# Reading a minibinder interface, edit by edit

The starting design is a 68-residue minibinder with three helices and a long acidic loop. It sits mainly against a helical stretch of its target, a pyridoxamine 5'-phosphate oxidase Alr4036 family FMN-binding domain-containing protein from Betaproteobacteria.

Target sequence: MSHSPPTDQPTHARVWEELQCATQDREHEWRTPVLATTGADGSVQARTVVLRRADGEAQALTFYTDSRSPKVAQLRAAPSASLVFWSRRLNWQLRVQAAFSVQVSGPQVDAAWLAVSTSATAAADYLGAGAPGARLSDGCVAAGDRHHLAILTARVQSMDWLELSADGHRRGRLSASGVDWLVP

Starting binder: QREFLRRAVRVLRRGLRRNPNDSLIRRLYERARARLRAAGGDDDDDDADEDVELDEDTAQRIYEALMQ

The predicted pose of the binder on its target:
């Protein structure tokens, strides 16, 4: 049996593999990271989002949201934002800095809506109901005839990976060119 | 071609049942039905897997085929 020392490439590749797995496995904890954005008042605001695609070649992560949600306006005004992934199964924390872009219309948005709307779990939140966070008492009457799905694309700028272990924690900054090992 | 269009019609019909007022799904459904009829197909074939989930890559292919 061959013993290979750990290399920067297997750790980076395994992180992207786990991100891809999270898009296919509803039980994977990395499916629901926290997205932190900058509000108009300079405050930091955070919420859970659902990872829809992970493209290691493009270094991009994709999320869907309601185009009327405050996070959309926030990301348009301040595209630099952070994601935090945590997995108890892996004992991994992944912190991602990314530049976000937002698509609220066009063929990719329409195709994303087609995929979501044909599933049993399609949410009425993307159709005609009141904007997320609006007061319920203000009369959100009926779904309109168009969806409000928006695509968020995170272009990854850096990844800070932390593995917790009783035998010693490991921490590294990951990139396509390798790992910059850090003090845990 | 006909089998792809039959699949598209089934998926879009399911989408319309779930989102009856959606104008995009209705337009795609009408286009898929029209193309299936032009290809000699029958849009009454609905016994297949109505509960099958549509992945995003297949959804993209359906959208591109019908909106060209």
């Amino acid at each position: 049996m061959s013993h290979s020392p750990p290399t920067d490439q297997p750790t980076h590749a395994r992180v992207w593999e786990e991100l891809q797995c999270a898009t296919q496995d509803r039980e994977h904890e990395w499916r629901t990271p926290v997205l932190a954005t900058t509000g108009a008042d300079g405050s930091v605001q955070a919420r859970t989002v659902v990872l829809r695609r992970a493209d290691g070649e493009a270094q991009a992560l994709t999320f869907y949201t309601d185009s009327r949600s405050p996070k959309v306006a926030q990301l348009r005004a301040a595209p630099s934002a952070s994601l935090v992934f945590w997995s108890r199964r892996l004992n991994w924390q992944l912190r991602v800095q990314a530049a976000f872009s937002v698509q609220v219309s066009g063929p990719q948005v329409d195709a994303a809506w087609l995929a979501v709307s044909t599933s049993a779990t399609a949410a009425a939140d993307y159709l005609g109901a009141g904007a997320p966070g609006a007061r319920l008492s203000d009369g959100c009457v009926a779904a309109g005839d168009r969806h409000h799905l928006a695509i968020l694309t995170a272009r990854v700028q850096s990844m800070d990976w932390l593995e917790l272990s009783a035998d010693g924690h490991r921490r590294g900054r990951l990139s396509a060119s390798g790992v910059d090992w850090l003090v845990p | 071609q006909r089998e792809f269009l039959r699949r598209a019609v089934r998926v879009l019909r399911r989408g319309l049942r779930r989102n009856p007022n959606d104008s995009l799904i209705r337009r795609l459904y009408e286009r898929a039905r029209a193309r299936l009829r032009a290809a000699g197909g029958d849009d009454d074939d609905d016994d297949a897997d109505e509960d099958v989930e549509l992945d995003e890559d297949t959804a993209q292919r359906i959208y591109e085929a019908l909106m060209q």

Binder helix 1 lies along target T118 to A120, helix 2 and the loop before it meet target D110 and W113, and helix 3 covers target P107, A111, L114 and A115. Every structure here, and every gain, loss or neutral effect, is a computational estimate, not a measurement. Each mutant is compared with the incumbent, the best design so far.

## Helix 2 and the N-terminus

What follows from changing S to A at position 23, in binder helix 2?

Result: Predicted affinity is essentially unchanged, and the starting design stays. S23 hydrogen-bonds to the backbone of target D145, whereas alanine keeps no steady contact. That link appears dispensable.

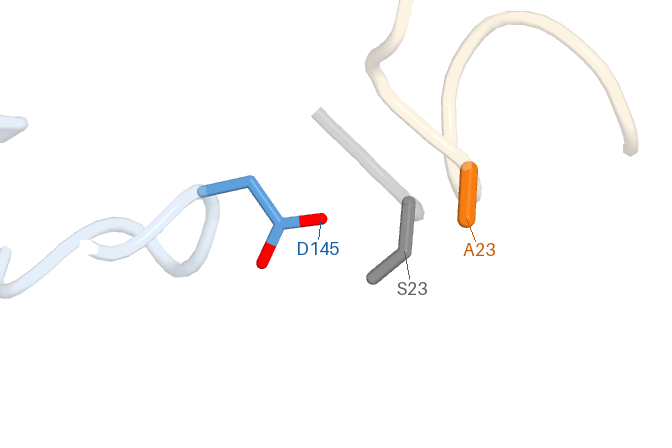
S to A at position 23 near target D145, with the old side chain gray, the new one orange and target residues blue, as in all close-ups. These views use one predicted model apiece and draw its polar contacts as dashes; some don't hold up in repeat predictions, and the text doesn't count them.

How does the binder respond to Q to S at position 1, its N-terminus?

Result: Predicted affinity increases greatly, and this mutant becomes the incumbent. Neither residue holds a steady contact with the target. Far along the chain, however, binder D51 now rests against target S119 and hydrogen-bonds to it and to the backbone of A120. A better-seated loop may account for the gain, though the contacts do not show how position 1 brings that about.

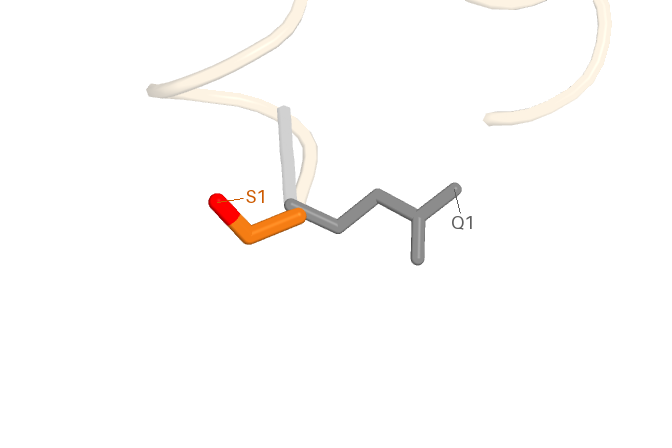
Q to S at position 1, with the old binder laid onto the new pose and no target residue near enough to draw.

## The acidic loop and helix 1

Does it matter if L becomes its isomer I at position 54, in the binder loop leading to helix 3?

Result: The calculation strongly disfavors it. L54 rests on target A115, and its backbone hydrogen-bonds to A115 and T118. Isoleucine keeps only the side-chain contact, and binder D51 lets go of target S119 and A120. Side-chain shape seems to decide whether the loop's backbone can reach its partners.

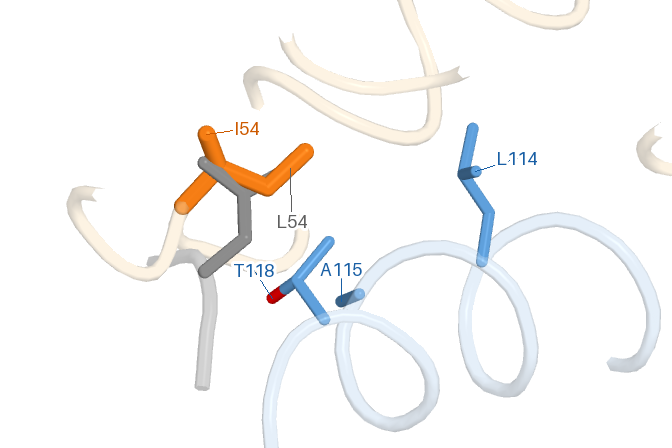
L to I at position 54, beside target L114, A115 and T118.

What about R to N at position 18, in binder helix 1?

Result: The modelled interface improves, and the new incumbent carries both S1 and N18. In the previous incumbent, R18 simply lies across target T118, S119 and A120. Asparagine still touches A120 and also hydrogen-bonds to the backbone of S117 and T118. Binder I25 gains contact with target W113, while binder D51 stops leaning on A120. A short amide plausibly suits these exposed backbone groups better than a long, flexible arginine.

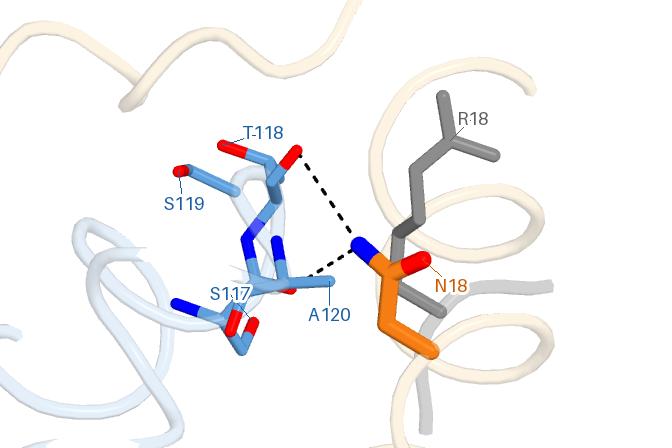
R to N at position 18, with target S117, T118, S119 and A120.

What does a methyl group do, in G to A at position 15 of the same helix?

Result: The calculation is about neutral, so the incumbent stays. G15 only grazes target S117 and T118, while alanine settles against S117. Target T118 gains contact with binder L54 and loses it with binder R14. There appears to be room for the methyl but little to gain from it.

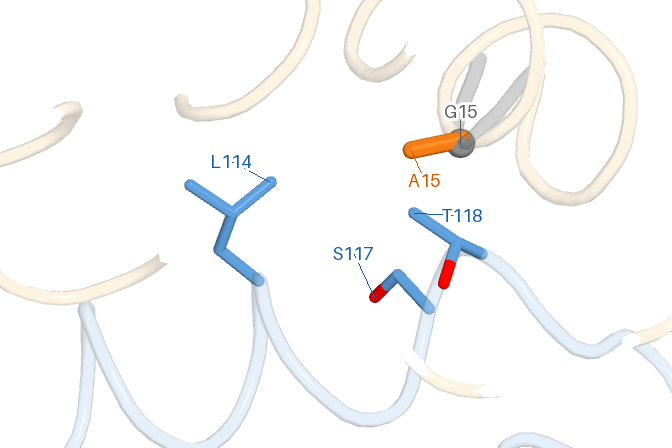
G to A at position 15, near target L114, S117 and T118.

Back in the loop, how does L to V at position 54 compare?

Result: This mutant is far inferior by the score. Valine hardly reaches target A115 and T118, and leucine's backbone hydrogen bonds disappear. The neighbors follow: binder V52 loses its backbone bond to T118, and binder E53 its salt bridge with target R52. As with isoleucine, one edit seems to unseat a stretch of loop.

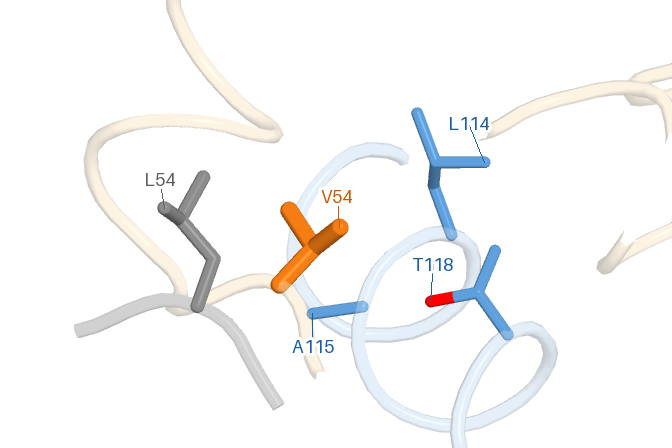
L to V at position 54, with target L114, A115 and T118.

What happens with V to S at position 11, in binder helix 1?

Result: Predicted affinity decreases sharply. Both residues only brush target T118, so direct contact explains little. The loop rearranges, gaining contacts with target S119 and T118 but losing the backbone bond from binder V52 and the salt bridge from binder E53. Valine may help support the binder's own fold in a way that small, polar serine cannot.

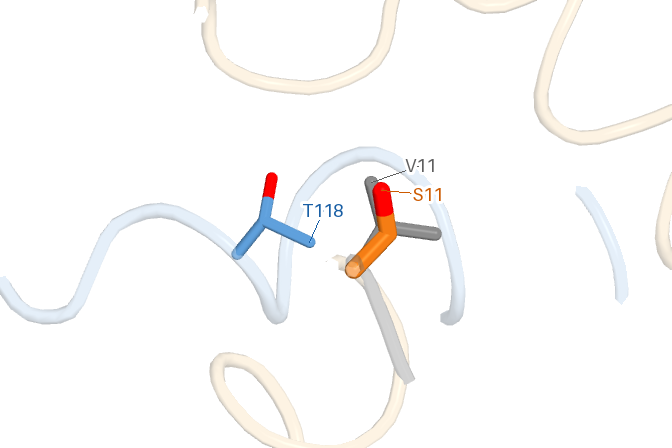
V to S at position 11, next to target T118.

## Helix 2, the loop and helix 1 along the target helix

What is the effect of L to N at position 24, in binder helix 2?

Result: The edit is expected to reduce affinity greatly. L24 lies against target D110, but the mutant yields no reliable pose, so its contacts cannot be read. Asparagine is less hydrophobic and a poorer helix former, and either property could matter.

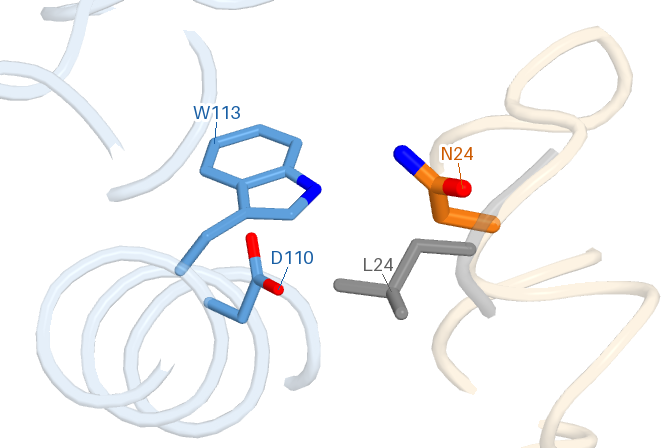
L to N at position 24, with the mutant laid onto the earlier pose beside target D110 and W113.

How does an unbranched side chain fare, in L to M at position 54?

Result: The modelled interface deteriorates badly. Methionine contacts target L114 instead of A115 and loses leucine's backbone bonds, as well as the one from binder V52. New hydrogen bonds from binder N18 and E56 evidently do not compensate. Branching near the backbone cannot be the whole problem with isoleucine and valine; all three replacements suggest a need for leucine's particular shape.

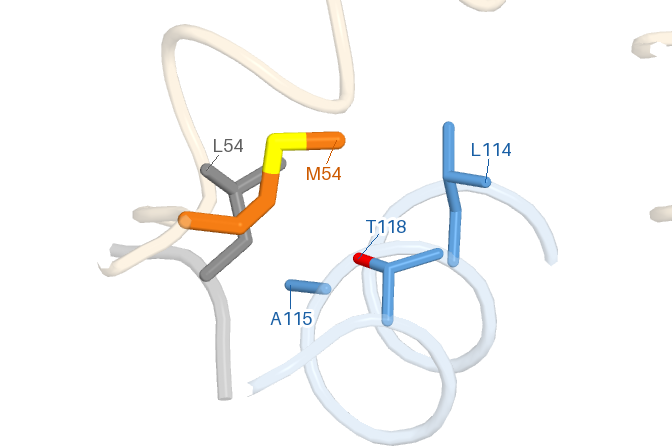
L to M at position 54, among target L114, A115 and T118.

Next door in the loop, what comes of E to D at position 53?

Result: Predicted affinity decreases. Both acids form a salt bridge with target R52, but only glutamate also rests on target V116 and A122. Its extra methylene probably supplies contact that charge alone cannot replace.

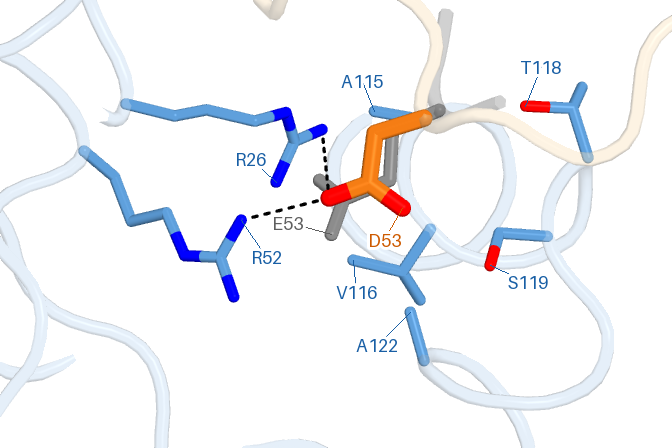
E to D at position 53, with surrounding target residues including R52, V116 and A122.

How does the interface take L to F at position 12, in binder helix 1?

Result: The mutant is heavily disfavored by the calculation. Both side chains touch target L114, but the contacts around them shift. Binder R14 moves from target T118 to A120, N18 loses A120, and I25 loses W113, while V11 and N19 pick up contacts. The larger ring may push the binder's helices out of position.

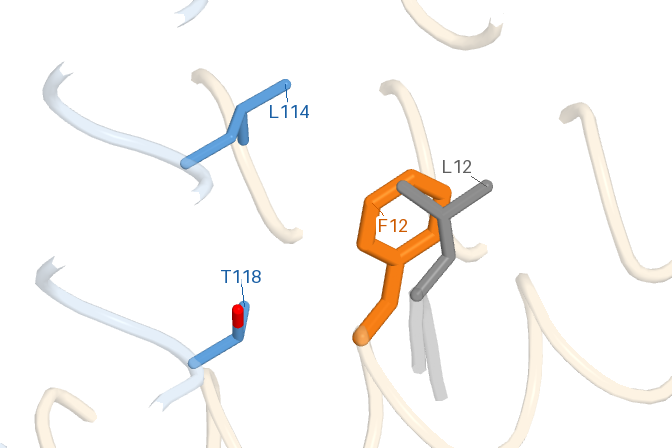
L to F at position 12, by target L114 and T118.

## Helix 3

What does A to L at position 59 do to the binder?

Result: Predicted affinity drops steeply. A59 nestles against target L114 and A115, whereas leucine touches only A115. Binder E56 and Y63 gain contacts, but L12, N18 and I25 lose theirs with target L114, A120 and W113, respectively. Extra bulk here may hold the two proteins apart.

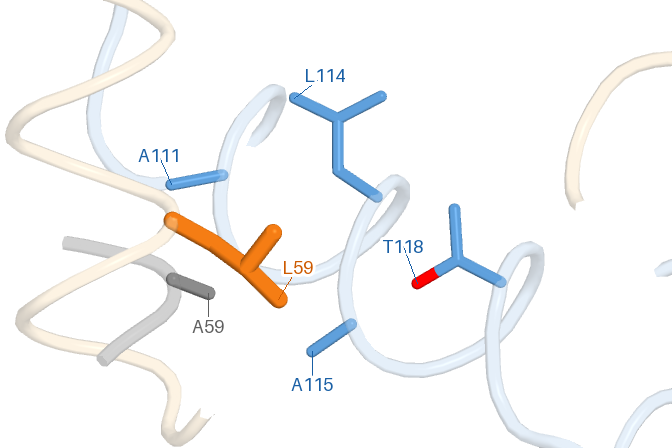
A to L at position 59, facing target A111, L114, A115 and T118.

And Y to R at position 63, further along this helix?

Result: By the score, the mutant is much inferior. Y63 covers target P107, D110 and A111 and hydrogen-bonds to D110. Arginine could in principle pair with that acid, yet no dependable pose emerges. The likely loss is tyrosine's combination of a flat ring and a well-placed hydroxyl.

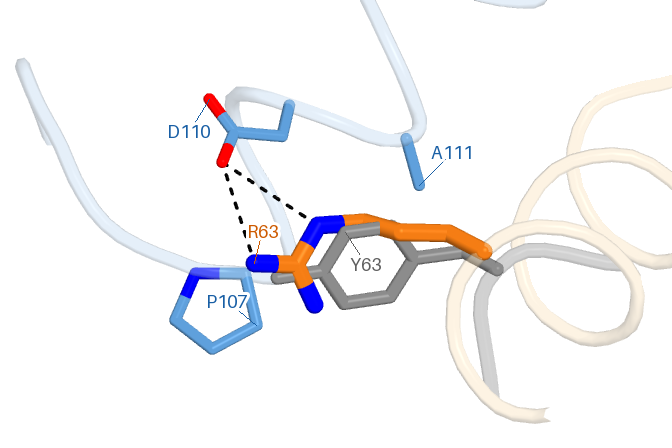
Y to R at position 63, with target P107, D110 and A111.

How does a smaller step in size, A to V at position 59, turn out?

Result: A large reduction in affinity is expected. Valine keeps alanine's contacts with target L114 and A115, but binder L54 slips off A115 and trades its backbone bond to T118 for simple contact. Binder I25 again leaves W113. Together with the leucine mutant, this suggests that the site has little room beyond a methyl group.

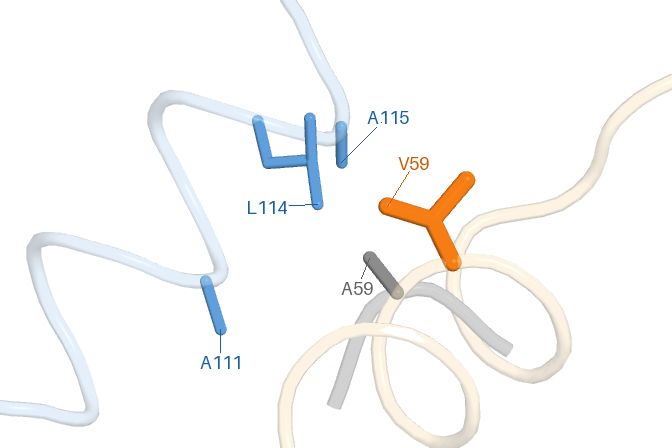
A to V at position 59, against target A111, L114 and A115.

What follows from I to R at position 62, also in binder helix 3?

Result: The calculation disfavors it by a wide margin. I62 sits against target L114, and with arginine the complex cannot be placed with confidence. A charged side chain is presumably a poor partner for this hydrophobic patch.

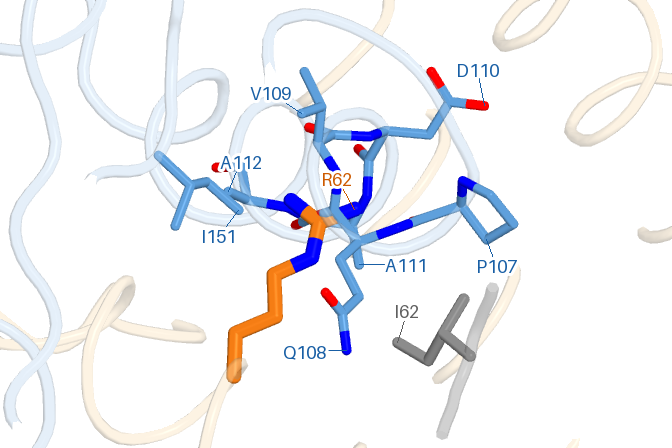
I to R at position 62, with the mutant laid onto the earlier pose near target residues including P107, D110 and A111.

## Around target S117 to T121

What changes with D to E at position 51, in the binder's acidic loop?

Result: The modelled interface deteriorates severely. D51 hydrogen-bonds to target S119 and T121 and to the backbone of A120 and T121. Glutamate holds no steady contact, and the bonds from binder V52 and E53 to target T118 and R52 go too, although binder S23 and E56 gain hydrogen bonds elsewhere. Aspartate's short reach seems to fit this turn of the target, the reverse of the preference at position 53.

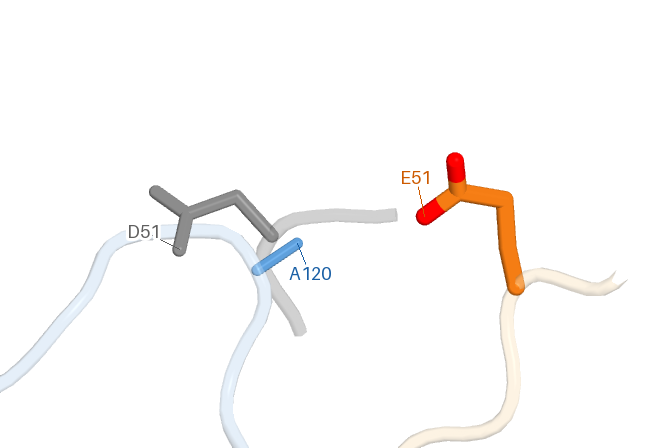
D to E at position 51, with the old binder laid onto the new pose near target A120.

In binder helix 1, what is the outcome of N to A at position 18?

Result: Predicted affinity falls a long way. Alanine has no side-chain group to reproduce asparagine's hydrogen bonds to the backbone of target S117 and T118, and the mutant gives no trustworthy pose. Those bonds may be an important anchor.

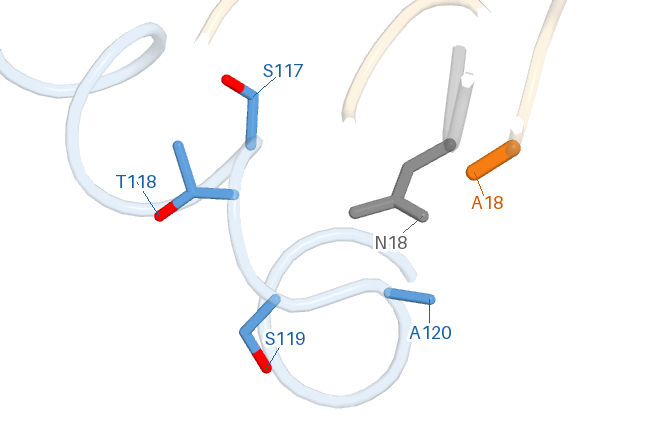
N to A at position 18, with the mutant laid onto the earlier pose beside target S117 to A120.

How does a hydroxyl compare with the amide, in N to T at position 18?

Result: This edit is expected to reduce affinity substantially. Threonine makes only glancing contact with target S117 and forms none of asparagine's hydrogen bonds. Binder L12, R14 and I25 also lose contacts, while L54 and E56 gain some. Alongside arginine and alanine, this suggests that the amide's reach and geometry matter more than polarity alone.

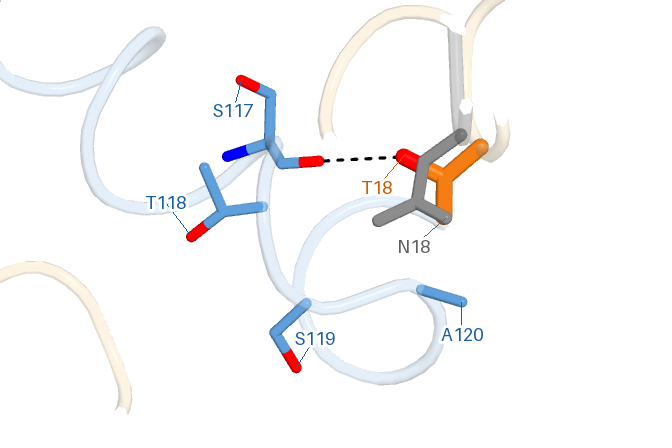
N to T at position 18, with target S117, T118, S119 and A120.

## What this target asks of a binder

The best design carries two edits, Q to S at position 1 and R to N at position 18, and is far superior to the start by the score.

Final binder: SREFLRRAVRVLRRGLRNNPNDSLIRRLYERARARLRAAGGDDDDDDADEDVELDEDTAQRIYEALMQ

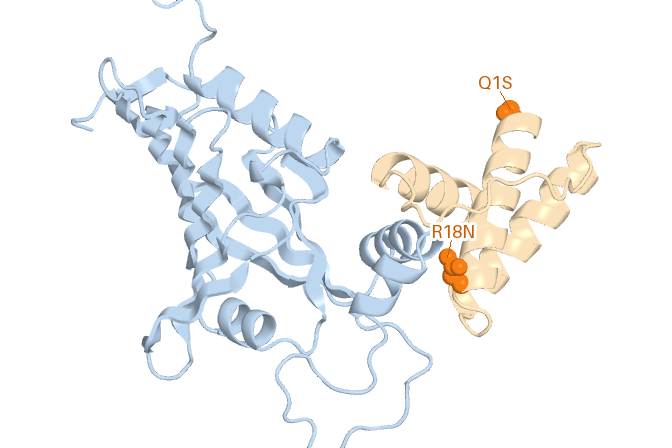
The whole final complex, with the target pale blue, the binder pale orange and the side chains that differ from the start as orange spheres.

The predictions favor a close hydrophobic fit around target L114 and A115: leucine at binder positions 12 and 54, a small alanine at 59 and isoleucine at 62. Near target D110, they favor leucine at binder position 24 and tyrosine at 63.

Along target S117 to T121, they favor precise hydrogen bonding from binder N18, D51 and the backbone of V52 and L54. Target R52 and R53 meet binder acids E53, E56 and D57, with glutamate preferred over aspartate at 53. Binder S1 and V11 are also favored, apparently for indirect reasons, while positions 15 and 23 tolerate alanine.

The calculations argue against added bulk at binder positions 12 and 59, the polar or charged replacements tried at 11, 24, 62 and 63, and even conservative swaps at 51, 53 and 54, where length and shape appear to matter as much as chemical class.